# A nanobody against a rhodanese domain-containing protein

The nanobody covers a surface of this rhodanese domain-containing protein that is built mostly from loops, with parts of helices and strands alongside. Acidic side chains, hydrophobic ones and exposed backbone lie close together there.

Target sequence: MPSPVSEVPAAPSDIALQHFSRRLTFETDCSDVHASQQAGEVDFVLVDVRGPLAYERGHVPGAINIPTRSLTAQSLAAYPKTTLFVVYCAGPHCNGANKAAVRLATLGYPVKEMIGGVMGWLDEGFRLTGLVERVADTAVSCDC

Starting nanobody: EVQLVESGGGLVQAGGSLRLSCVASGIISEYRFMAWYRQPPGNERDWVATILSRNEKYADSVKGRFTVSRDNAKNTLYLQMNSLEPEDTATYYCWDGKSKIWGQGTLVTVSS

Co-folded model of the target and the binder:
């Protein structure tokens, strides 16, 4: 009898290739963001799309705060259209980064999500900037 | 509040060089997206250059002639302008992506 994992067969490999290759164009992860920062080779604007209070309590070093509803043509007017934005929210339980990516793409900006958000950052053992700098002991709620 | 103050503008002959400075009232980190813009007389502000970490980008009209850099110890962003042309005549502005604040501008006039 097939296990619960194999009960639904995997997609054909050519379909899987298309699917997962496309995901790489939408997403980056906390480890890649952190590695870019450590190497001094940041070529993206990191955006925390949570509310200002969550941002002040603790955010990824180098991130600016632009809550999703504040991603407008006016608020972004001075960013050249070639600017790569990388957005994140609280964690995988929140779709706030996806909503922000939709807004940025609608405005014509290149965009990726940093998957894992604040939760993923802390799970990697990376530090936050702000009032809560400790790894992993604080529940992270969606505040998008 | 962050304030940005540009300096280094002036009158220069075509083919000459100038270095503009933008001094910030706060710390400029390597992660901070900063840019130079210019506004030619009677026209809109045009993007000139962007710096983010060691990543520099330039408008096509200035590539190879202008170089953006920063000195974090001095909280200063620079624009080195070489091989200046009369079409480079403009008020040059510094912009900070985090605060979204503009400097007051510094005038560059390039005479033929």
């Amino acid at each position: 009898m097939p296990s619960p994992v194999s009960e639904v067969p995997a997609a054909p490999s050519d379909i899987a290739l298309q699917h997962f290759s496309r995901r790489l164009t939408f997403e980056t992860d906390c480890s890649d963001v952190h590695a870019s920062q450590q190497a001094g080779e940041v070529d993206f604007v990191l955006v925390d799309v949570r509310g200002p209070l969550a941002y002040e309590r603790g955010h990824v070093p180098g991130a600016i705060n632009i809550p999703t509803r504040s991603l407008t043509a006016q608020s972004l007017a001075a960013y050249p259209k070639t600017t790569l934005f990388v957005v994140y929210c609280a964690g995988p339980h929140c779709n706030g980064a996806n909503k922000a990516a939709v807004r940025l793409a609608t405005l014509g900006y290149p965009v990726k999500e940093m998957i894992g958000g604040v939760m993923g950052w802390l799970d990697e053992g990376f530090r936050l900037t702000g009032l809560v700098e400790r790894v992993a002991d604080t529940a992270v709620s969606c505040d998008c | 509040e962050v304030q940005l103050v540009e300096s280094g503008g002036g009158l220069v002959q075509a083919g000459g060089s100038l270095r503009l400075s933008c001094v910030a009232s706060g710390i400029i980190s390597e992660y901070r997206f900063m840019a130079w813009y210019r506004q030619p007389p009677g026209n809109e502000r045009d993007w000139v250059a962007t710096i983010l970490s060691r990543n520099e980008k330039y408008a096509d009209s200035v590539k190879g002639r202008f170089t953006v850099s920063r000195d974090n110890a001095k909280n200063t962003l620079y624009l080195q302008m070489n091989s200046l042309e009369p079409e480079d005549t403009a008020t040059y502005y510094c912009w900070d992506g985090k605060s979204k604040i503009w400097g007051q501008g510094t005038l560059v006039t390039v005479s033929s």

Every structure and outcome here is computed, and nothing is measured in a laboratory. Numbering runs sequentially along each chain rather than by an antibody scheme, and all mutations are in the binder.

## Round 1

Problem: What do p.Tyr31Glu in CDR1, p.Lys57Thr in CDR2 and p.Gly97Pro in CDR3 do to the starting design?

Solution: They make a far poorer predicted binder, with no reliable placement, so the start is retained. There, Tyr31 rests against the target's Gln37, Val42, Pro61 and Gly62, Lys57 grazes target Thr82, and Gly97's backbone hydrogen-bonds to target Tyr79. Losing the aromatic ring or constraining that backbone with proline could each be costly.

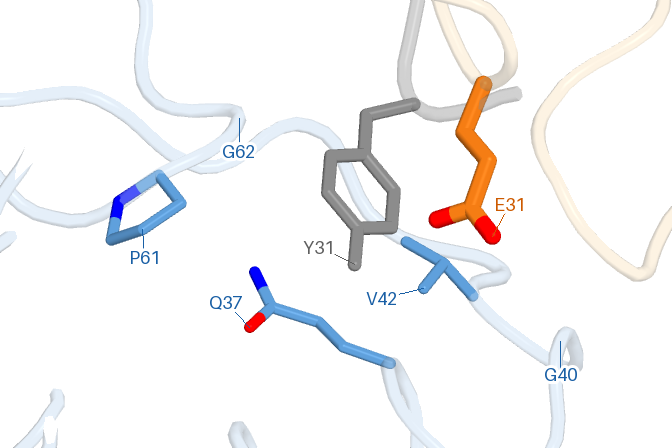
The p.Tyr31Glu mutation laid onto the earlier pose, with the old side chain gray, the new one orange, and target Gln37, Gly40, Val42, Pro61 and Gly62 blue. The close-ups each come from a single predicted structure, whose polar contacts are dashed; the description keeps to bonds found in a majority of the models.

## Round 2

Problem: How does p.Leu52Ile in CDR2 fare?

Solution: The variant is a better predicted binder and becomes the best design so far. Leucine lies against target Asp43, Phe44 and Val45, whereas isoleucine meets Val42, Asp43 and Phe44. Branching closer to the backbone may fit this stretch more snugly.

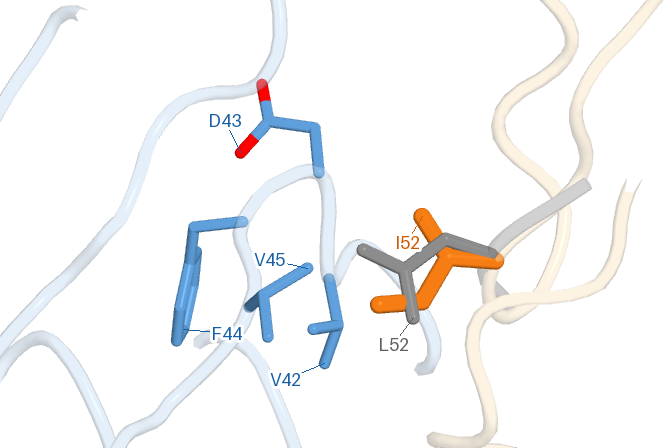
The p.Leu52Ile mutation beside target Val42, Asp43, Phe44 and Val45.

## Round 3

Problem: What follows from p.Ser29Asp and p.Glu30Gln in CDR1?

Solution: A better predicted binder results, and both mutations carry forward. Position 29 has no lasting target contact before or after. Glu30 brushes target Gln37, and Gln30 brushes Gly40 as well, but such faint contacts do not explain the gain.

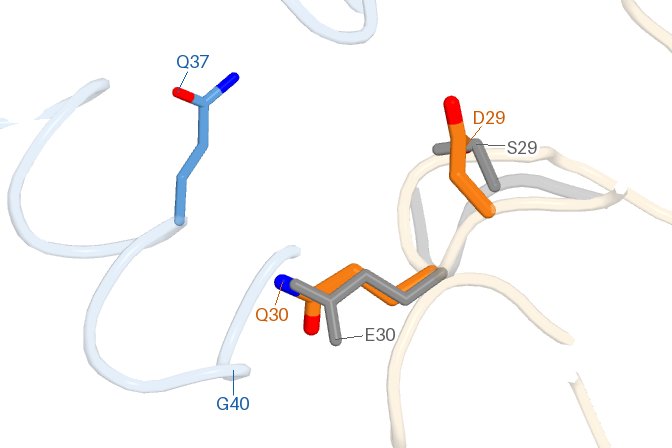
The p.Ser29Asp and p.Glu30Gln mutations with target Gln37 and Gly40.

## Round 4

Problem: What happens with p.Arg32Gln and p.Phe33Leu in CDR1, plus p.Asn55Ser in CDR2?

Solution: Predicted binding is about the same, and none is kept. Unlike arginine, Gln32 hydrogen-bonds to the backbone of target Gly62. Leu33 retains target Val45 and Tyr79 but loses Pro80 and Thr83, while position 55 stays against target Asp43. Elsewhere, binder Ile52 trades target Val45 for Phe44, and binder Lys57 bonds to the backbone of target Thr82. Gains and losses may cancel.

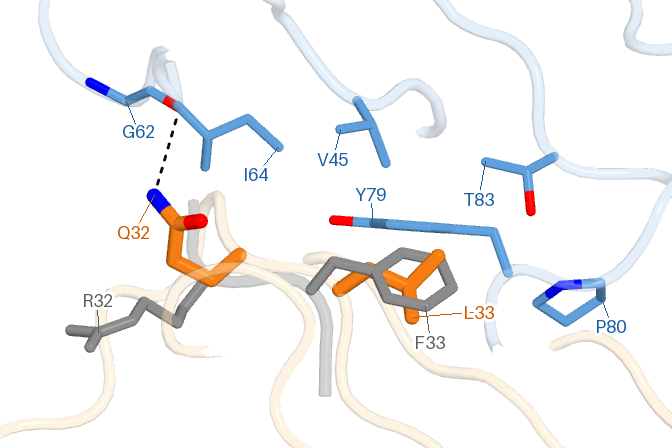
The p.Phe33Leu and p.Arg32Gln mutations with target Val45, Gly62, Tyr79, Pro80 and Thr83.

## Round 5

Problem: How does the design respond to p.Gly97Ser and p.Lys98Arg in CDR3?

Solution: It becomes a much poorer predicted binder, so both are dropped. Ser97 loses the backbone hydrogen bond to target Tyr79, only skimming that residue and Ile64. Arg98 gives up lysine's packing against target Ile64, although binder Lys57 gains a bond to target Thr82's backbone. Since the charge is preserved, the loop's fit is the likelier issue.

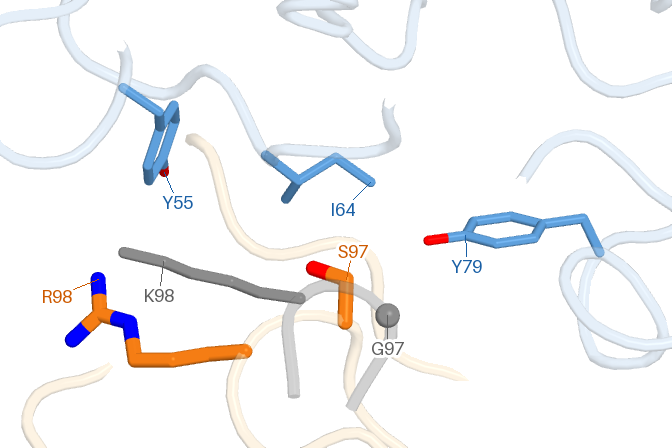
The p.Gly97Ser and p.Lys98Arg mutations near target Tyr55, Ile64 and Tyr79.

## Round 6

Problem: What comes of pairing p.Phe33Ile with p.Ile52Asn?

Solution: This is a far poorer predicted binder and is set aside. Beforehand, Phe33 covers target Val45, Tyr79, Pro80 and Thr83, and Ile52 meets target Val42, Asp43 and Val45. The new pose is uncertain, but a polar asparagine beside the valines, or a reshaped side chain at 33, could weaken hydrophobic packing.

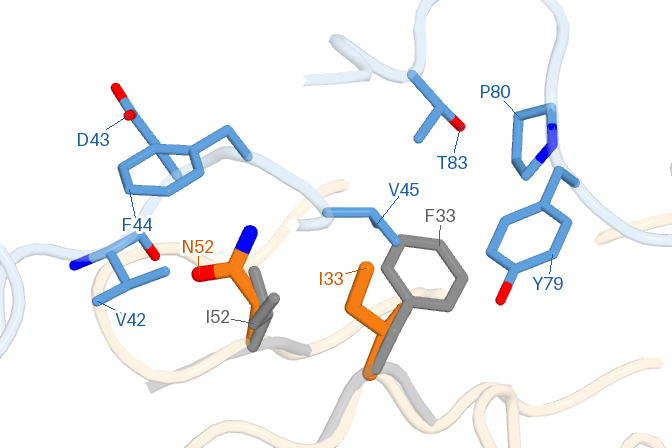
The p.Phe33Ile and p.Ile52Asn mutations on the earlier pose, with target Val42, Val45, Tyr79 and Pro80.

## Round 7

Problem: What if p.Tyr31Arg accompanies the reversion p.Ile52Leu?

Solution: The pair gives a much poorer predicted binder and is discarded. No dependable pose shows what replaces Tyr31's packing on target Gln37, Val42 and Gly62. Leucine at 52 supports an interface in the starting design, so suspicion falls more on arginine, though its effect is not isolated.

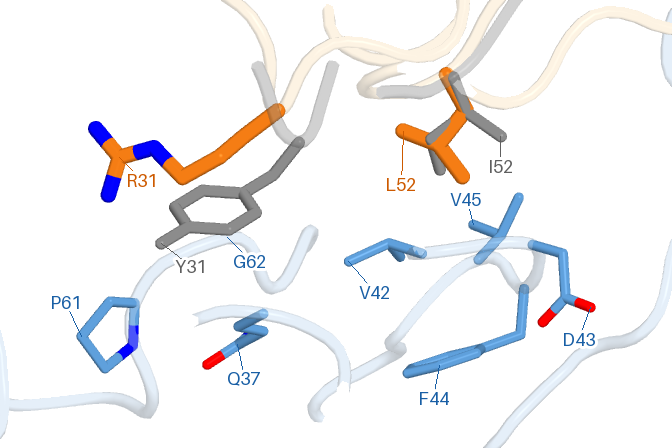
The p.Tyr31Arg and p.Ile52Leu mutations with target Gln37, Val42, Val45 and Gly62.

## Round 8

Problem: What does p.Tyr31Ser do alone?

Solution: It yields a poorer predicted binder, and tyrosine stays. The ring spans target Gln37, Val42 and Gly62, while serine only just reaches Gly62. Serine appears too small to cover this patch.

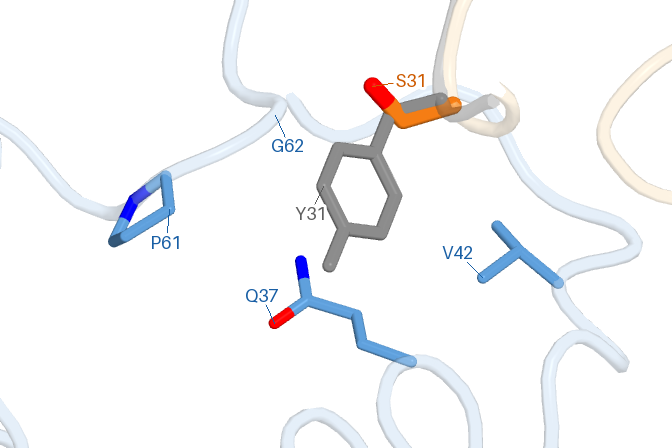
The p.Tyr31Ser mutation beside target Gln37, Val42, Pro61 and Gly62.

## Round 9

Problem: How do p.Tyr31Arg, p.Ile52Pro and p.Ser53Asp work out together?

Solution: The outcome is a far poorer predicted binder that cannot be placed with confidence and is not kept. Two packing side chains are replaced, along with Ser53, which touches target Val42 and hydrogen-bonds to the Gly40 backbone. Proline may distort CDR2, and aspartate may be repelled by the target's nearby Glu41 and Asp43.

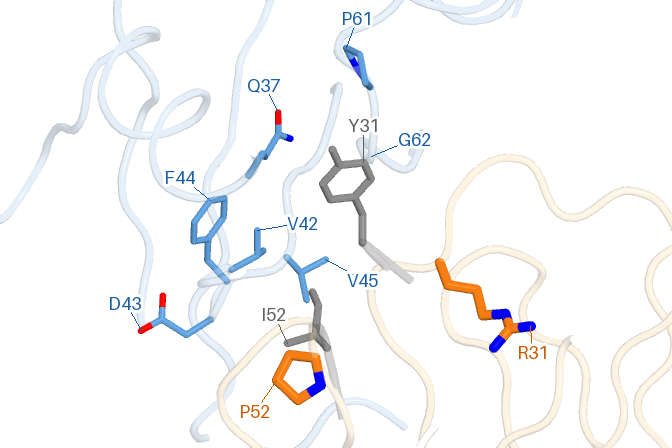
The p.Tyr31Arg and p.Ile52Pro mutations on the earlier pose, with target Gln37, Val42, Asp43 and Gly62.

## Round 10

Problem: What is the effect of p.Asn55Ser by itself?

Solution: The variant is a comparable predicted binder, and the best design so far stands. Both small polar side chains sit against target Asp43, which suggests that either serves.

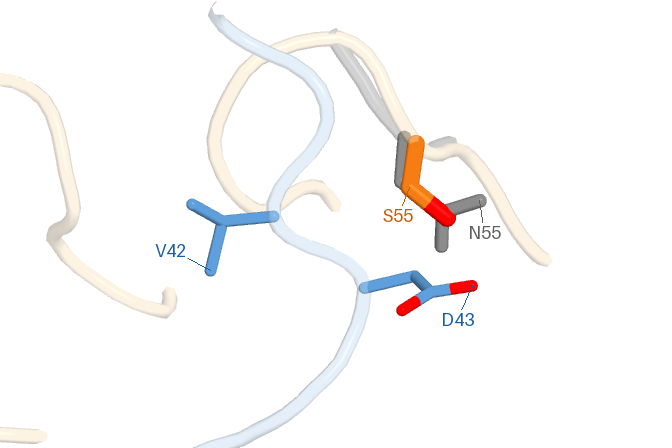
The p.Asn55Ser mutation next to target Val42 and Asp43.

## Round 11

Problem: Where do p.Gln30Arg and p.Gly97Pro lead?

Solution: They lead to a much poorer predicted binder with an unresolved pose, and neither stays. Gln30 only brushes target Gln37 and Gly40, whereas Gly97 bonds to target Tyr79. Proline, rigid and lacking a backbone NH, is the likelier cause, though it is not tested alone.

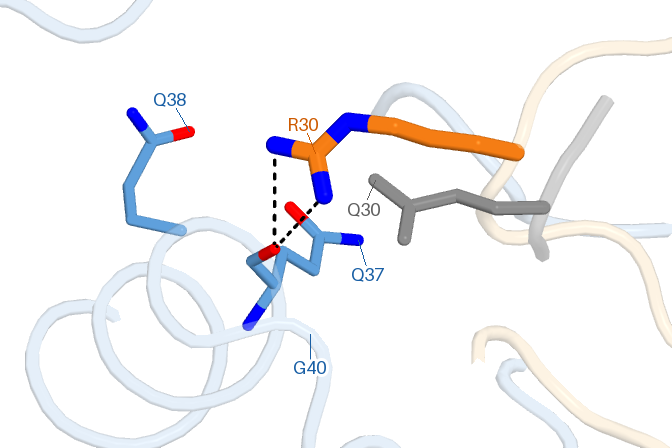
The p.Gln30Arg mutation near target Gln37, Gln38 and Gly40.

## Round 12

Problem: What happens when p.Phe33Leu and p.Asn55Ser join p.Glu56Ala in CDR2?

Solution: Together they make a better predicted binder, now the best design so far. Leu33 keeps target Val45, Tyr79 and Thr83 but releases Pro80, and Ser55 still meets target Asp43. Binder Ile52 shifts from target Val45 to Phe44, and binder Lys57 gains a hydrogen bond to target Thr82's backbone.

Position 56 makes no stable contact either way. Removing its negative charge near an acidic target loop may help, which would fit the neutral outcomes of rounds 4 and 10, but no single mutation can be credited.

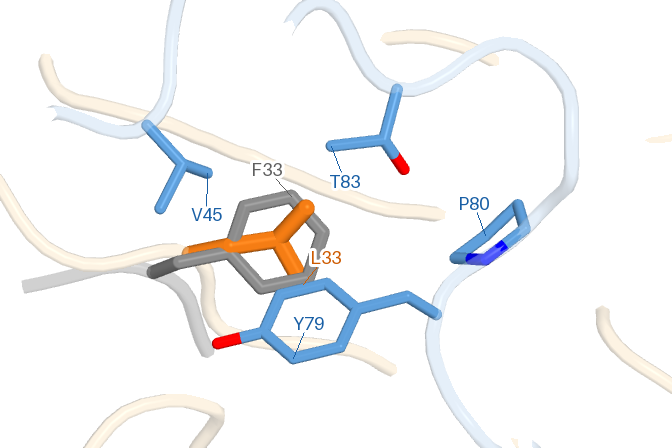
The p.Phe33Leu mutation among target Val45, Tyr79, Pro80 and Thr83.

## Round 13

Problem: How does p.Leu33Val fare with p.Trp95Lys and p.Lys98Met in CDR3?

Solution: A far poorer predicted binder emerges, lacking a trustworthy pose, and is dropped. Before the change, Leu33 contacts target Val45, Tyr79 and Thr83, Trp95 covers target Ala78 and Tyr79, and Lys98 lies on target Ile64. Shortening the leucine and swapping a broad ring for a charged chain probably strip packing from around Tyr79.

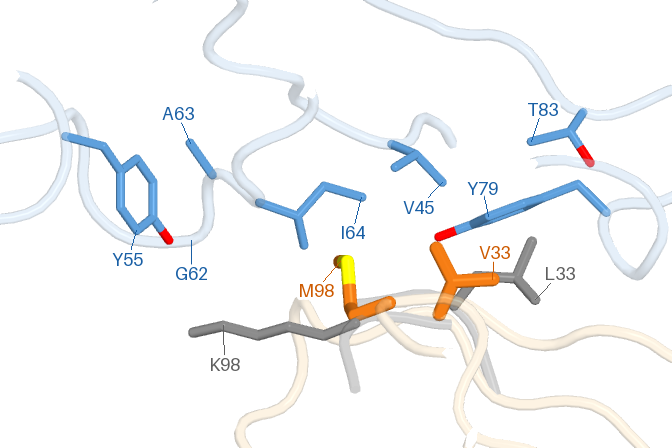
The p.Leu33Val and p.Lys98Met mutations on the earlier pose, with target Val45, Ile64, Tyr79 and Thr83.

## Round 14

Problem: What about p.Gly97Trp with p.Lys98Ile?

Solution: The design is a much poorer predicted binder, so glycine and lysine remain. They provide the bond to target Tyr79 and the packing on target Ile64, while the variant's contacts are too uncertain to read. Tryptophan may not fit where glycine approaches so closely.

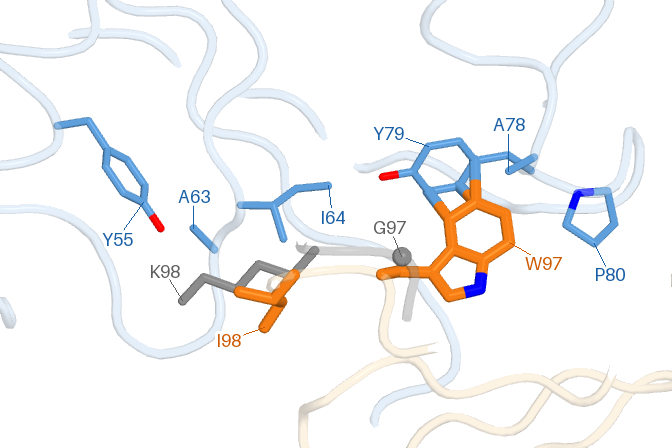
The p.Gly97Trp and p.Lys98Ile mutations with target Tyr55, Ile64, Ala78 and Tyr79.

## Round 15

Problem: What does p.Ile52Phe change?

Solution: This one mutation makes a far poorer predicted binder and is not adopted. Isoleucine nestles against target Val42 and Phe44, but with phenylalanine no convincing pose appears. The ring is presumably too bulky, so hydrophobicity alone seems insufficient.

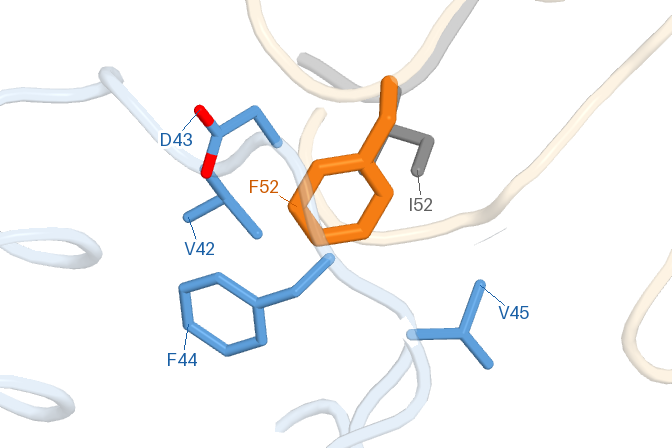
The p.Ile52Phe mutation on the earlier pose, beside target Val42, Asp43, Phe44 and Val45.

## Round 16

Problem: What results from p.Lys57Gln in CDR2 and p.Lys100Phe in CDR3?

Solution: The variant is about as good a predicted binder, and neither mutation is kept. Lys57 hydrogen-bonds to target Thr82's backbone, and glutamine also bonds to that residue. Phe100 exchanges lysine's bond to the backbone of target Ser75 for packing on Ile66 and Tyr79, apparently an even trade.

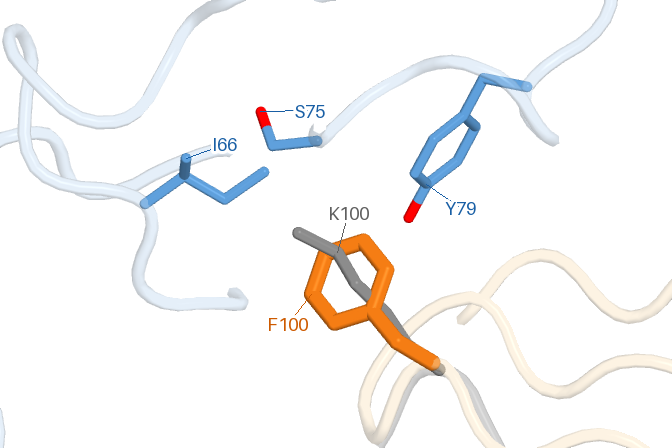
The p.Lys100Phe mutation with target Ile66, Ser75 and Tyr79.

## What does this target want from a binder?

The overall best is the round 12 design, a far better predicted binder than the start, with a confidently modelled interface. It carries p.Ser29Asp, p.Glu30Gln, p.Phe33Leu, p.Leu52Ile, p.Asn55Ser and p.Glu56Ala.

Final nanobody: EVQLVESGGGLVQAGGSLRLSCVASGIIDQYRLMAWYRQPPGNERDWVATIISRSAKYADSVKGRFTVSRDNAKNTLYLQMNSLEPEDTATYYCWDGKSKIWGQGTLVTVSS

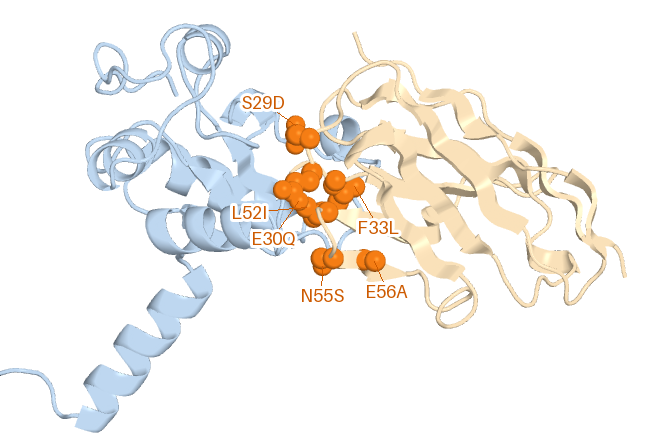
The whole final complex, with the target pale blue, the binder pale orange and side chains that differ from the start as orange spheres.

The predictions favor closely fitted packing: aromatic Tyr31 over target Gln37, Val42 and Gly62, leucine or phenylalanine at 33 against target Val45 and Tyr79, and isoleucine at 52 beside target Val42. In CDR3 they favor keeping Trp95 and Gly97 at target Tyr79, and Lys98 on target Ile64. The binder's framework residues Tyr37, Trp47 and Trp102 add contacts around target Ala78 and Pro80, though no round varies them.

Around this core, binder Ser53, Arg54, Lys57 and Lys100 hydrogen-bond to target backbone, and Arg54 forms a salt bridge with target Glu41. Binder positions 55, 57 and 100 tolerate the alternatives tried.

The predictions argue against serine at 31 and phenylalanine at 52. On the weaker evidence of combined mutations, they also disfavor charged residues at 31, 53 or 95, valine or isoleucine at 33, asparagine or proline at 52, and replacing Gly97 or Lys98.